Interviewer: The target is glutathione peroxidase: MAVKDLVNNSIDENTVTIFSKSWCPHCKAAKALFEAKYPDVQKKIFELDLMDEGAEIQNYLYEKTGQRTVPNVFVKKEHIGGNDDTQAANKSGKLQTLINA

The starting antibody Fv, with heavy (HC) and light (LC) chains each numbered sequentially, is: VH: QVQLVQSGAEVKKPGSSVKVSCKASGYTSTRYIISWVRQAPGQGLEWIGGIVPVSGETNYNAKFQGRVTITVDKSTTTAYMELSSLRSEDTAVYFCARETYGEAYTEDVVWGQGTTVTVSS VL: DIQMTQSPSSLSASVGDRVTITCKASQSIYIYLAWYQQKPGKAPKFLIYAASRRASGVPDRFSGSGSGTDFTLTISSLQPEDFATYFCQQQFSHPLTFGQGTKLEIK

Predicted complex (target, then binder):
């Protein structure tokens, strides 16, 4: 299976796509933000440590975005970044603007 | 439905080691973590650590770091917890738990029946 | 480590009563809070996850609420099978930690 297609299709097909690891507190904080503020928005979450393809997905995300770390967050196809970037985008109103557009 | 069956009770002397097994049966998803938790007589619950079978990643409570090893044999669907340098305060019931992830959260936790470990002179 | 403090340590109640058990975290755990029920000699039973979501097969008389540091488990009308010890657990950060437990006894 081509990891590139899995990643790109998920980003294209979902309003919010989060690449996560199950034990990561920063990932948990980002997921909690979307649960609290956007509970009804279509989301896809990948727990990379629970997937055989996880490392390959993370490598492709680095190639695609320059970001090696999780969480790796996309909203309306736009790369938001990690948890700090996501929290800042929420505070500025950027997430709401992207989701409403 | 998943069932977790643990190995039998153990009586150990101080300074020795114990290895408890936890075998899963029934249909299982691949999106899970195995955790180990203990409960001393009349006491609350204490998390020892866990393992993500897909990645092999382990995390341990620092209280047990250096004394505990958690492993999984995926071919037999069996997890193991080995605790070394046993002391009387390690006397407890040891539980394994299988945490199954849904879309965003742990959505199910199935527990083994528990294994009593008694450490006495 | 994140400390979880439950209140009360024990309580007595009658069948049909509404009871409330609280759990406080020493720092924000967002919504990453689970509740478990444990009867003597048995393994814990998973009740609530993500602070407010019922696990499969859990009766709707059990409800959870809260976020951040303050959380509540409510049993709206006690049944005979509900007399047990209840534990909260934070699922935000390792080491995962439990409250000390609340023993719910029949009056």
């Amino acid at each position: 299976m081509a990891v590139k297609d899995l990643v790109n299709n998920s980003i294209d097909e979902n309003t919010v796509t989060i690449f996560s690891k199950s034990w990561c507190p920063h990932c948990k904080a980002a997921k909690a933000l979307f649960e609290a503020k956007y509970p009804d928005v279509q989301k896809k979450i990948f727990e990379l440590d629970l997937m055989d393809e996880g490392a390959e997905i993370q490598n492709y995300l680095y190639e695609k975005t320059g970001q090696r770390t999780v969480p790796n967050v996309f909203v309306k196809k736009e790369h938001i970044g990690g948890n700090d970037d996501t929290q800042a985008a929420n505070k500025s109103g950027k997430l709401q603007t992207l989701i409403n557009a | 439905q998943v069932q977790l069956v643990q190995s039998g009770a153990e009586v150990k002397k101080p300074g020795s080691s114990v290895k408890v097994s936890c075998k899963a049966s029934g249909y299982t998803s691949t999106r899970y973590i195995i955790s180990w938790v203990r409960q001393a007589p009349g006491q609350g619950l204490e998390w020892i650590g866990g393992i993500v079978p897909v990645s092999g990643e382990t995390n341990y409570n620092a209280k047990f770091q250096g004394r505990v090893t958690i492993t999984v044999d995926k071919s037999t669907t069996t997890a193991y917890m080995e605790l070394s340098s046993l002391r009387s305060e390690d006397t407890a019931v040891y539980f394994c738990a299988r945490e199954t992830y849904g879309e965003a959260y742990t959505e199910d936790v199935v527990w083994g029946q528990g294994t009593t470990v008694t450490v006495s002179s | 480590d994140i400390q979880m403090t439950q209140s009360p340590s024990s309580l007595s109640a009658s069948v049909g009563d509404r009871v409330t058990i609280t759990c406080k975290a020493s720092q924000s755990i967002y919504i990453y809070l689970a509740w478990y029920q444990q009867k003597p000699g048995k393994a814990p039973k998973f009740l609530i996850y993500a602070a407010s979501r019922r696990a499969s097969g859990v009766p709707d008389r059990f409800s959870g609420s809260g976020s951040g540091t303050d959380f509540t488990l409510t049993i709206s009308s006690l049944q005979p099978e509900d007399f047990a010890t209840y534990f909260c657990q934070q699922q935000f950060s390792h080491p995962l930690t439990f409250g000390q437990g609340t023993k719910l006894e029949i009056k």

Designer: All structures and binding outcomes here are computational estimates, and none has been measured.

Interviewer: Is the interaction likely to be reinforced by lysine in place of HC Arg31, histidine for HC Gly50, methionine for LC Ser93 and tyrosine for LC His94?

Designer: No, likely undermined, so the starting design remains the template. HC Lys31 settles against target Leu50 and LC Met93 against target Pro25, but HC Ile33 and Val52 lose their packing on target Trp23, which may outweigh those gains.

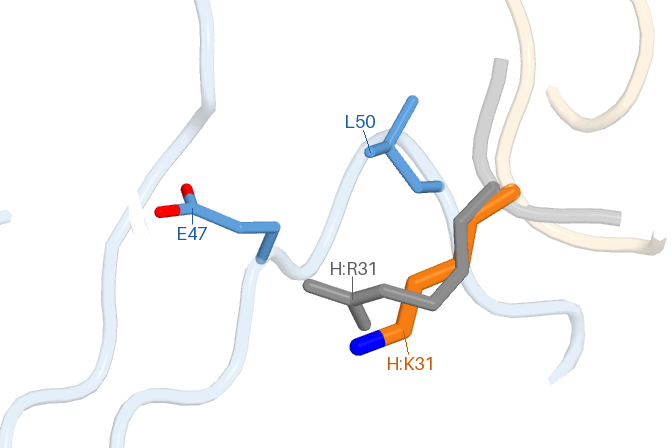
Lysine in place of HC Arg31 near target Glu47 and Leu50, with the old side chain gray, the new orange and the target's residues blue. The close-ups each come from a single predicted structure, whose polar contacts are dashed; the discussion ignores those that don't recur across predictions.

Interviewer: How would the binder fare with phenylalanine in place of HC Arg31, methionine for HC Ile51, arginine for HC Ser55 and histidine for LC Arg53?

Designer: Likely worse than the template. HC Phe31 meets target Leu50, and HC Arg55 lies against target Asp49 and Met51. However, the salt bridge from LC Arg53 to target Glu35 disappears, plausibly because histidine is shorter and mostly uncharged.

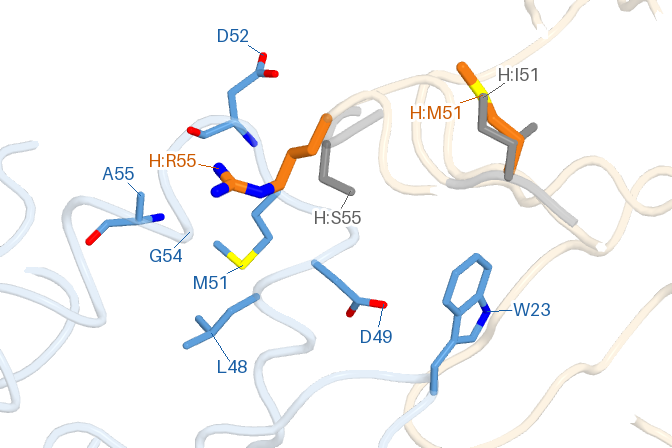
Arginine in place of HC Ser55 and methionine for HC Ile51, with target Trp23, Asp49 and Met51.

Interviewer: Up, down or flat: valine in place of both HC Tyr32 and HC Tyr101, with threonine for LC His94?

Designer: Predicted binding goes up, and this becomes the template. HC Val101 keeps target Leu50 while leaving Ser22, and LC Thr94 keeps target Trp23. Elsewhere, HC Val52 reaches target Leu50, HC Glu103 reaches target Ile45, and HC Ser55 hydrogen-bonds to the target's Asp49 backbone, although some other contacts go. Smaller side chains may let the loops settle differently.

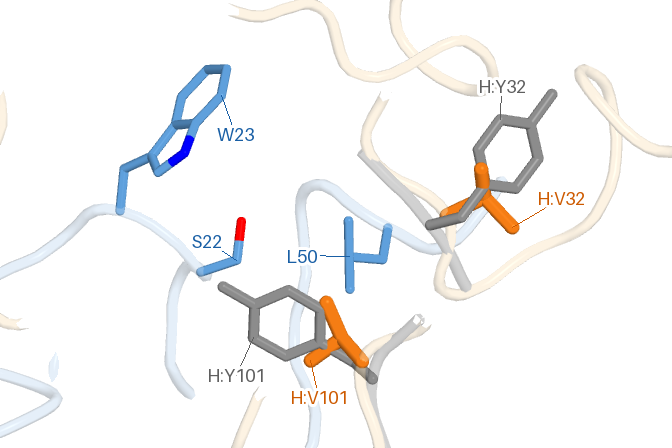
Valine in place of HC Tyr101 and HC Tyr32, with target Ser22, Trp23 and Leu50.

Interviewer: Is binding tighter with tyrosine in place of HC Arg31, valine for HC Ile33, asparagine for HC Gly50 and arginine for HC Thr58?

Designer: No, it is predicted to be weaker. HC Tyr31 adds packing and hydrogen bonds around target Glu47 and Leu50. But target Trp23 loses its packing with HC positions 33, 52 and 59 and LC Thr94, which probably matters more.

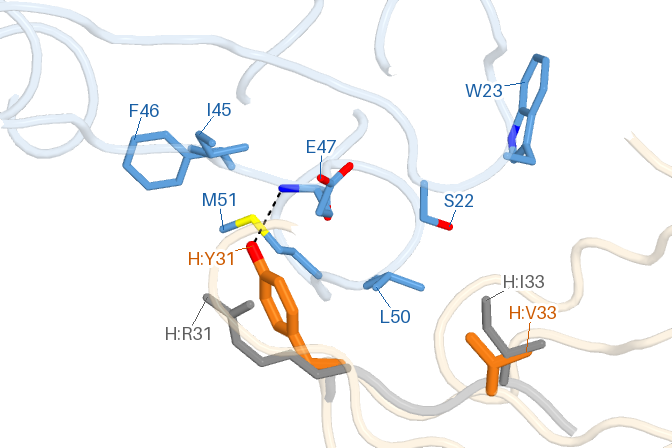
Tyrosine in place of HC Arg31 and valine for HC Ile33, with target Trp23, Glu47 and Leu50.

Interviewer: Would aspartate in place of HC Glu57, phenylalanine for LC Tyr30, lysine for LC Arg53 and methionine for LC Thr94 be a step backward?

Designer: Yes, computed binding worsens greatly. LC Phe30 still covers target Ala29 and Ala32, and LC Met94 still meets target Trp23. LC Lys53 keeps the positive charge but only grazes target Glu35. The lost salt bridge is a plausible cause, though this trial doesn't isolate it.

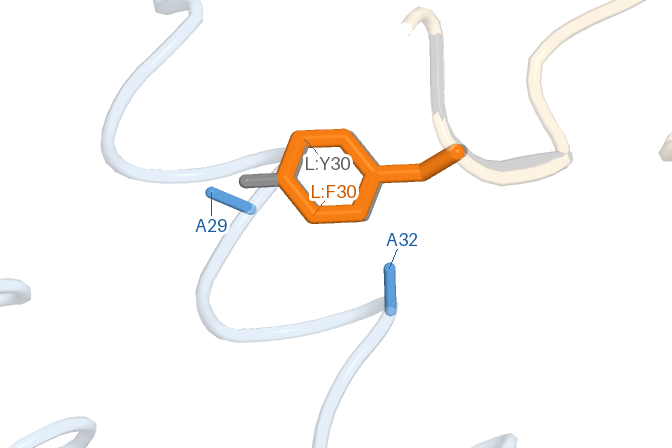
Phenylalanine in place of LC Tyr30, with target Ala29 and Ala32.

Interviewer: Should phenylalanine in place of HC Val101, arginine for HC Glu103, glutamine for LC Tyr30 and aspartate for LC Tyr32 go into affinity maturation?

Designer: No, they are expected to undermine binding severely. The template's residues here touch target Leu50, Ile45, Ala29, Ala32 and Lys28. The variant cannot be placed reliably on the target, so its contacts offer no explanation.

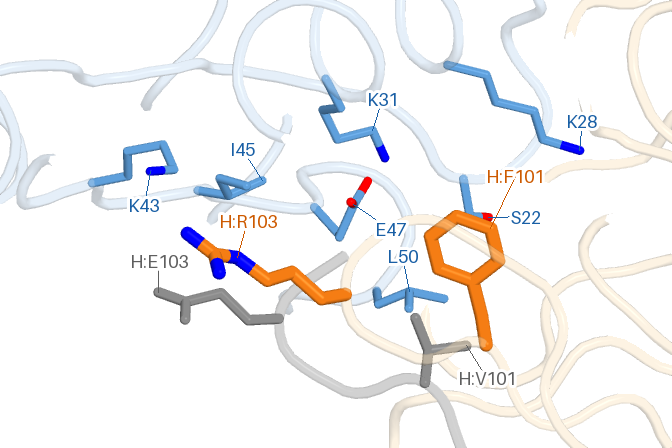
Arginine in place of HC Glu103 and phenylalanine for HC Val101, with target Lys31, Ile45 and Leu50.

Interviewer: Is phenylalanine in place of HC Ala104 likely to reinforce the interaction?

Designer: Yes, likely reinforced, and it joins the template. Alanine hardly reaches target Lys31 and Ile45, whereas the ring rests against both and against Glu35. It probably fills spare room, since even charged side chains offer carbon stretches to pack against.

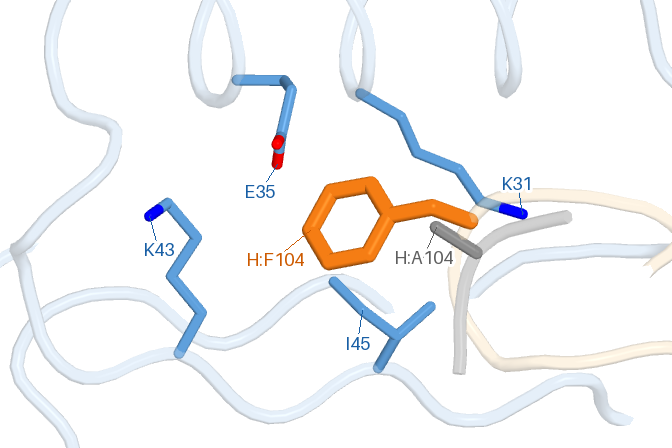
Phenylalanine in place of HC Ala104, with target Lys31, Glu35 and Ile45.

Interviewer: Were the binder to carry phenylalanine in place of HC Ser29, how would it fare?

Designer: Likely on par with the template, which stays. Neither residue makes lasting contact with the target.

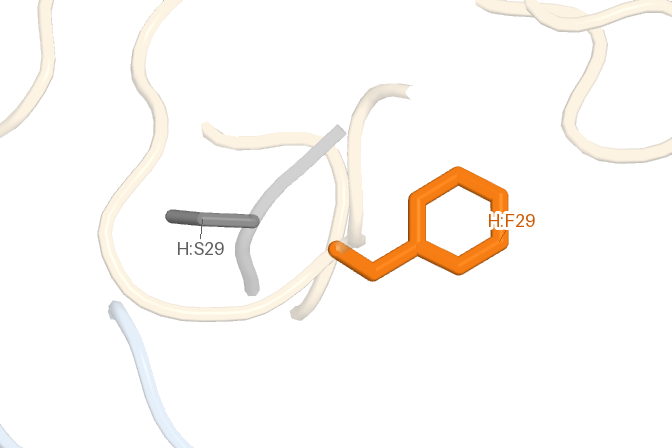
Phenylalanine in place of HC Ser29, with the old binder laid onto the new pose and no target residue close enough to draw.

Interviewer: Up, down or flat for aspartate in place of LC Phe92?

Designer: Far down, by prediction. The ring lies across target Pro25, Lys28 and Ala29, while aspartate offers only a backbone hydrogen bond to that lysine. The binder also shifts, and HC Arg31 and Ser55 lose their hold on target Leu50 and Asp49. The ring's nonpolar packing seems to anchor the pose.

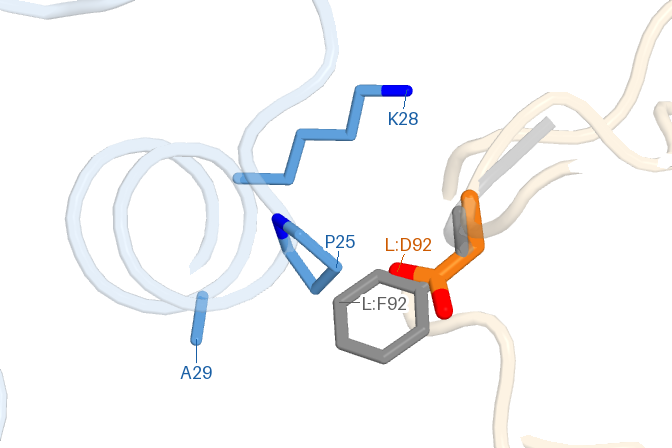
Aspartate in place of LC Phe92, with target Pro25, Lys28 and Ala29.

Interviewer: Does the variant with tyrosine in place of LC Leu96 bind more tightly?

Designer: No, modelled binding is essentially unchanged, so the template keeps leucine. Leucine has no regular contact with the target, while tyrosine reaches target Trp23 and hydrogen-bonds to Lys28. Meanwhile HC Ser55 loses its packing against target Asp49, though it is unclear whether that offsets the gain.

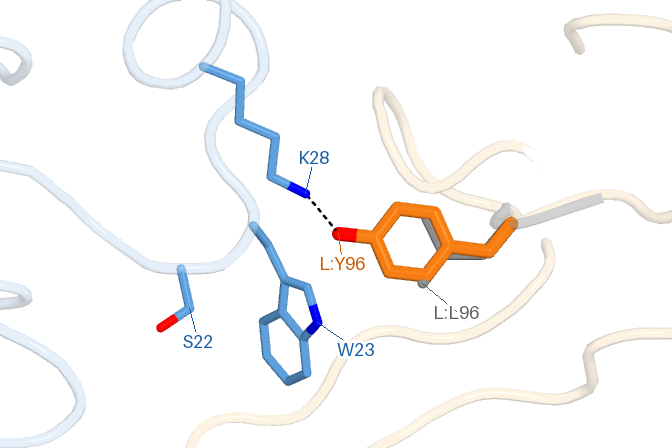
Tyrosine in place of LC Leu96, with target Ser22, Trp23 and Lys28.

Interviewer: Would glutamate in place of LC Tyr32 be a step backward?

Designer: Yes, predicted binding worsens. Tyrosine lies along target Lys28 and hydrogen-bonds to its backbone, whereas glutamate scarcely reaches it. LC Phe92 also comes away from target Ala29. An opposite charge apparently cannot replace the tyrosine's fit against the lysine.

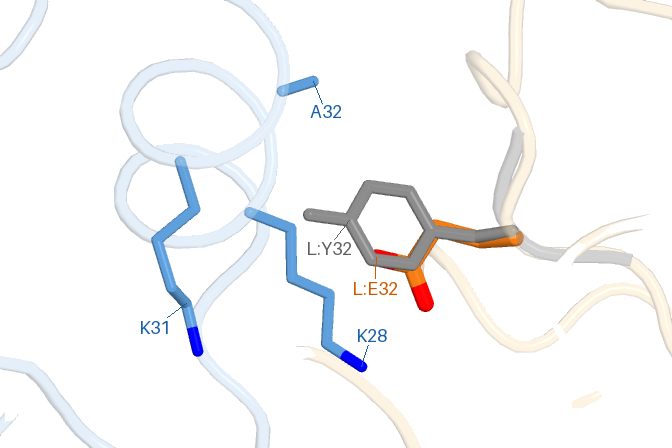
Glutamate in place of LC Tyr32, with target Lys28, Lys31 and Ala32.

Interviewer: Should tyrosine in place of HC Ser55 go into affinity maturation?

Designer: It is optional, as computed binding seems unaffected, and the template stays. Tyrosine trades serine's hydrogen bond to the target's Asp49 backbone for bonds to the backbone of Met51, Asp52, Gly54 and Ala55. But HC Val54 loses target Met51 and Asp52, so one residue may be gaining at its neighbor's expense.

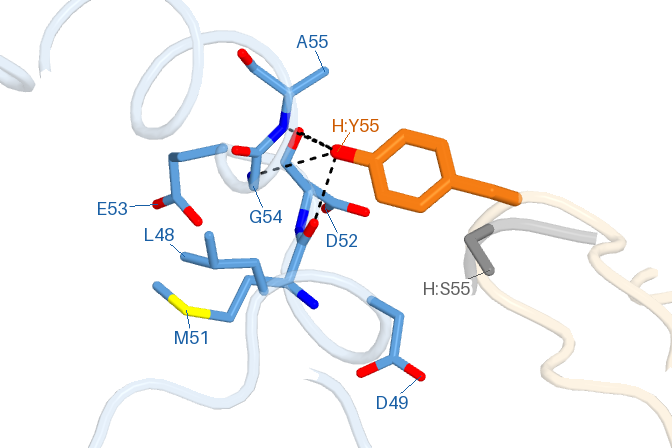
Tyrosine in place of HC Ser55, with target Asp49, Met51, Asp52, Gly54 and Ala55.

Interviewer: Is the interaction likely to be reinforced by tyrosine in place of HC Glu103?

Designer: No, likely left as is, and the change is not kept. Both residues rest against target Ile45 and use their backbone to hydrogen-bond to target Lys31, so the ring seems to add little. HC Val52 loses its packing with target Leu50, at no evident cost.

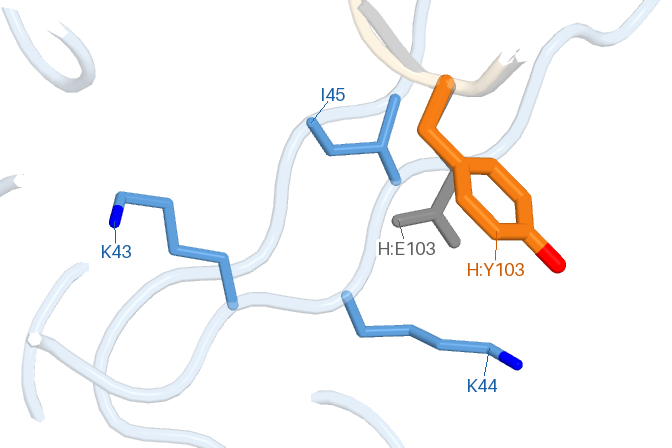
Tyrosine in place of HC Glu103, with target Lys43, Lys44 and Ile45.

Interviewer: How would the binder fare with lysine in place of HC Glu103, isoleucine for HC Thr106, lysine for LC Ile31 and tyrosine for LC Leu96?

Designer: Likely better, and all four changes enter the template. LC Tyr96 again meets target Trp23 and hydrogen-bonds to Lys28, and the backbone of LC Phe92 now bonds to that lysine too. HC Lys103 keeps target Ile45 but drops the bond to Lys31. HC position 106 and LC position 31 have no lasting target contact before or after. Since LC Tyr96 alone is neutral, the gain seems to need at least one of the other changes, but the contacts don't show which.

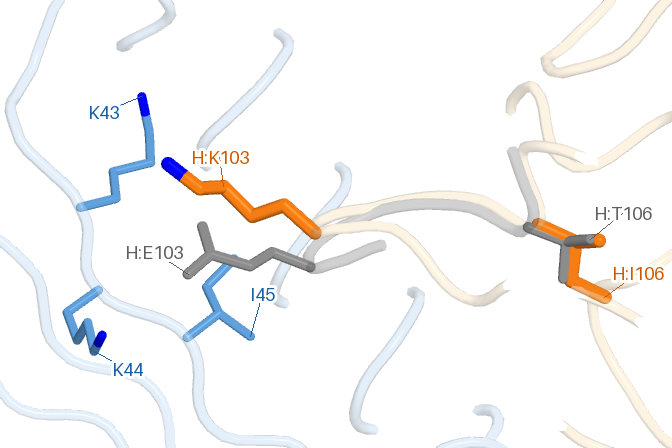
Lysine in place of HC Glu103 and isoleucine for HC Thr106, with target Lys43, Lys44 and Ile45.

Interviewer: Up, down or flat: leucine in place of HC Val54, phenylalanine for HC Asn59 and aspartate for LC Phe92?

Designer: Predicted binding goes far down. LC Asp92 only brushes target Pro25 and Lys28, and HC Leu54 gives up target Asp52. HC Phe59 stays against target Trp23, but HC Ile33 and Val52 come away from it. The aspartate is the main suspect, given its large cost on its own in the earlier trial.

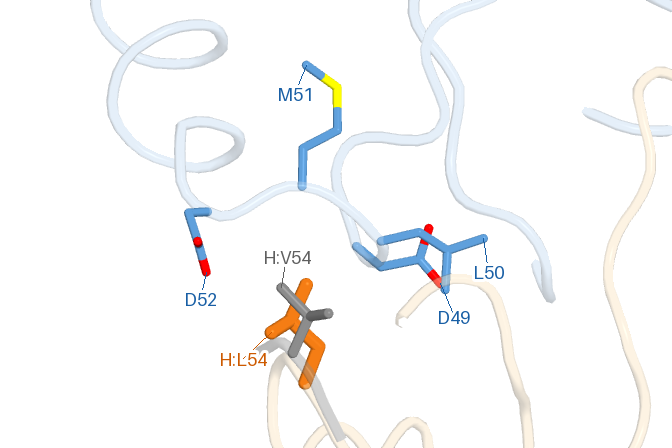
Leucine in place of HC Val54, with target Asp49, Leu50, Met51 and Asp52.

Interviewer: Is binding tighter with leucine in place of HC Phe104?

Designer: No, it is predicted to be essentially unchanged, and phenylalanine stays. Leucine keeps target Lys31 and Glu35 while losing Ile45. That suggests nonpolar bulk matters more here than an aromatic ring.

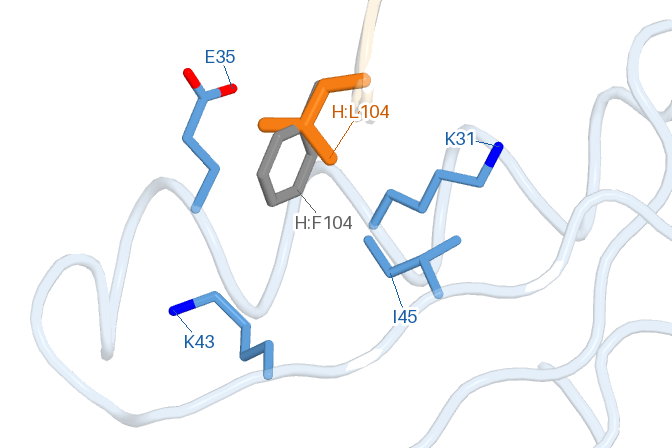
Leucine in place of HC Phe104, with target Lys31, Glu35 and Ile45.

Interviewer: Would aspartate in place of HC Asn59 be a step backward?

Designer: No, the prediction is more like standing still, so the template holds. The two side chains have nearly the same shape and both lie against target Trp23, which seems to tolerate the added charge.

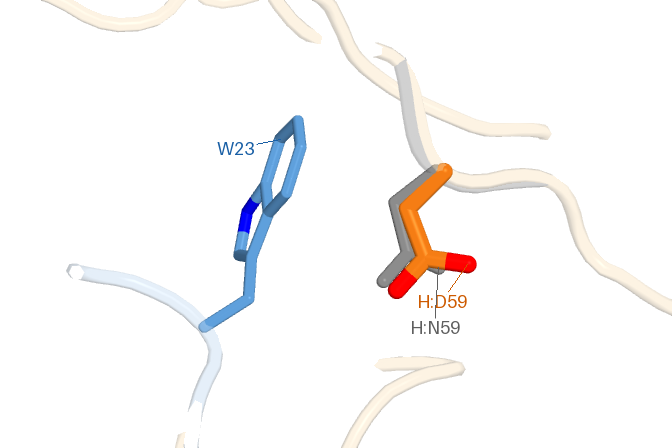
Aspartate in place of HC Asn59, with target Trp23.

Interviewer: On the current template, should tyrosine in place of HC Ser55 go into affinity maturation?

Designer: Again it is optional, with modelled binding about the same, and serine stays. Tyrosine makes the same hydrogen bonds to the target's backbone as before, while HC Val54 loses target Met51 and Asp52 and HC Val52 loses target Leu50. The gains and losses probably cancel.

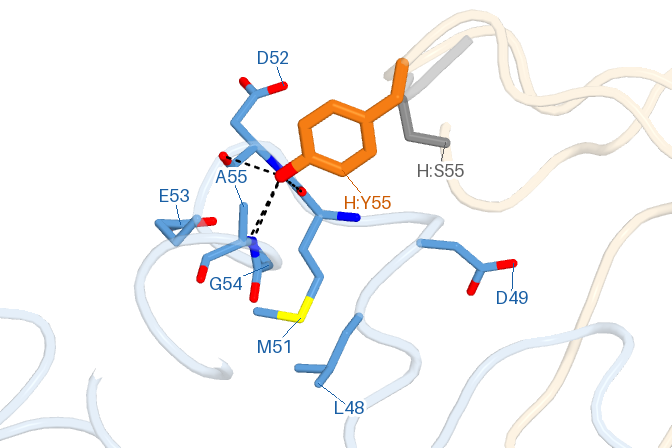
Tyrosine in place of HC Ser55, with the target stretch from Leu48 to Ala55.

Interviewer: Which design comes out best overall?

Designer: The current template, which is predicted to bind far better than the start. It carries HC Val32, Val101, Lys103, Phe104 and Ile106, with LC Lys31, Thr94 and Tyr96: VH: QVQLVQSGAEVKKPGSSVKVSCKASGYTSTRVIISWVRQAPGQGLEWIGGIVPVSGETNYNAKFQGRVTITVDKSTTTAYMELSSLRSEDTAVYFCARETVGKFYIEDVVWGQGTTVTVSS VL: DIQMTQSPSSLSASVGDRVTITCKASQSIYKYLAWYQQKPGKAPKFLIYAASRRASGVPDRFSGSGSGTDFTLTISSLQPEDFATYFCQQQFSTPYTFGQGTKLEIK

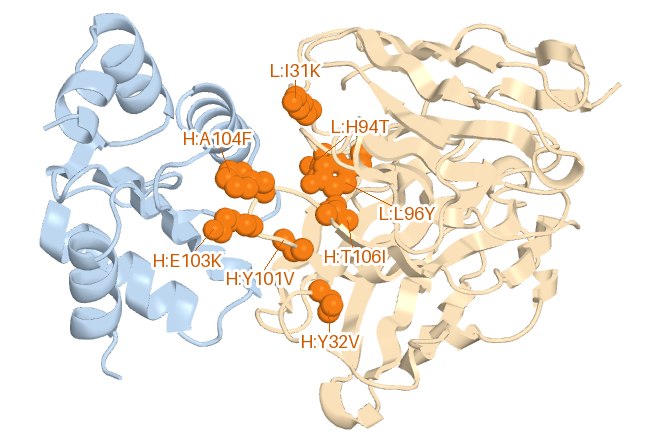
The whole final complex, with the target pale blue, the binder pale orange and the side chains that differ from the start as orange spheres.

Interviewer: What does this target want from a binder?

Designer: Along the target's helix, the predictions favor aromatic rings at LC Phe92, over target Pro25 and Lys28, and at LC Tyr32, along that same lysine. They favor a bulky nonpolar residue at HC position 104, either phenylalanine or leucine, against target Lys31 and Glu35. Arginine at LC position 53 seems worth keeping for its salt bridge to target Glu35, though it is only ever changed alongside other residues.

They also favor keeping target Trp23 surrounded, here by HC Ile33, Val52 and Asn59 with LC Thr94 and Tyr96, while compact valines at HC positions 52, 54 and 101 cover target Leu50. HC positions 55, 59 and 103 tolerate some variety.

They argue against acidic residues at LC positions 32 and 92, despite the nearby target lysine, and against combinations that gain contacts around target Leu50 while loosening the packing on Trp23.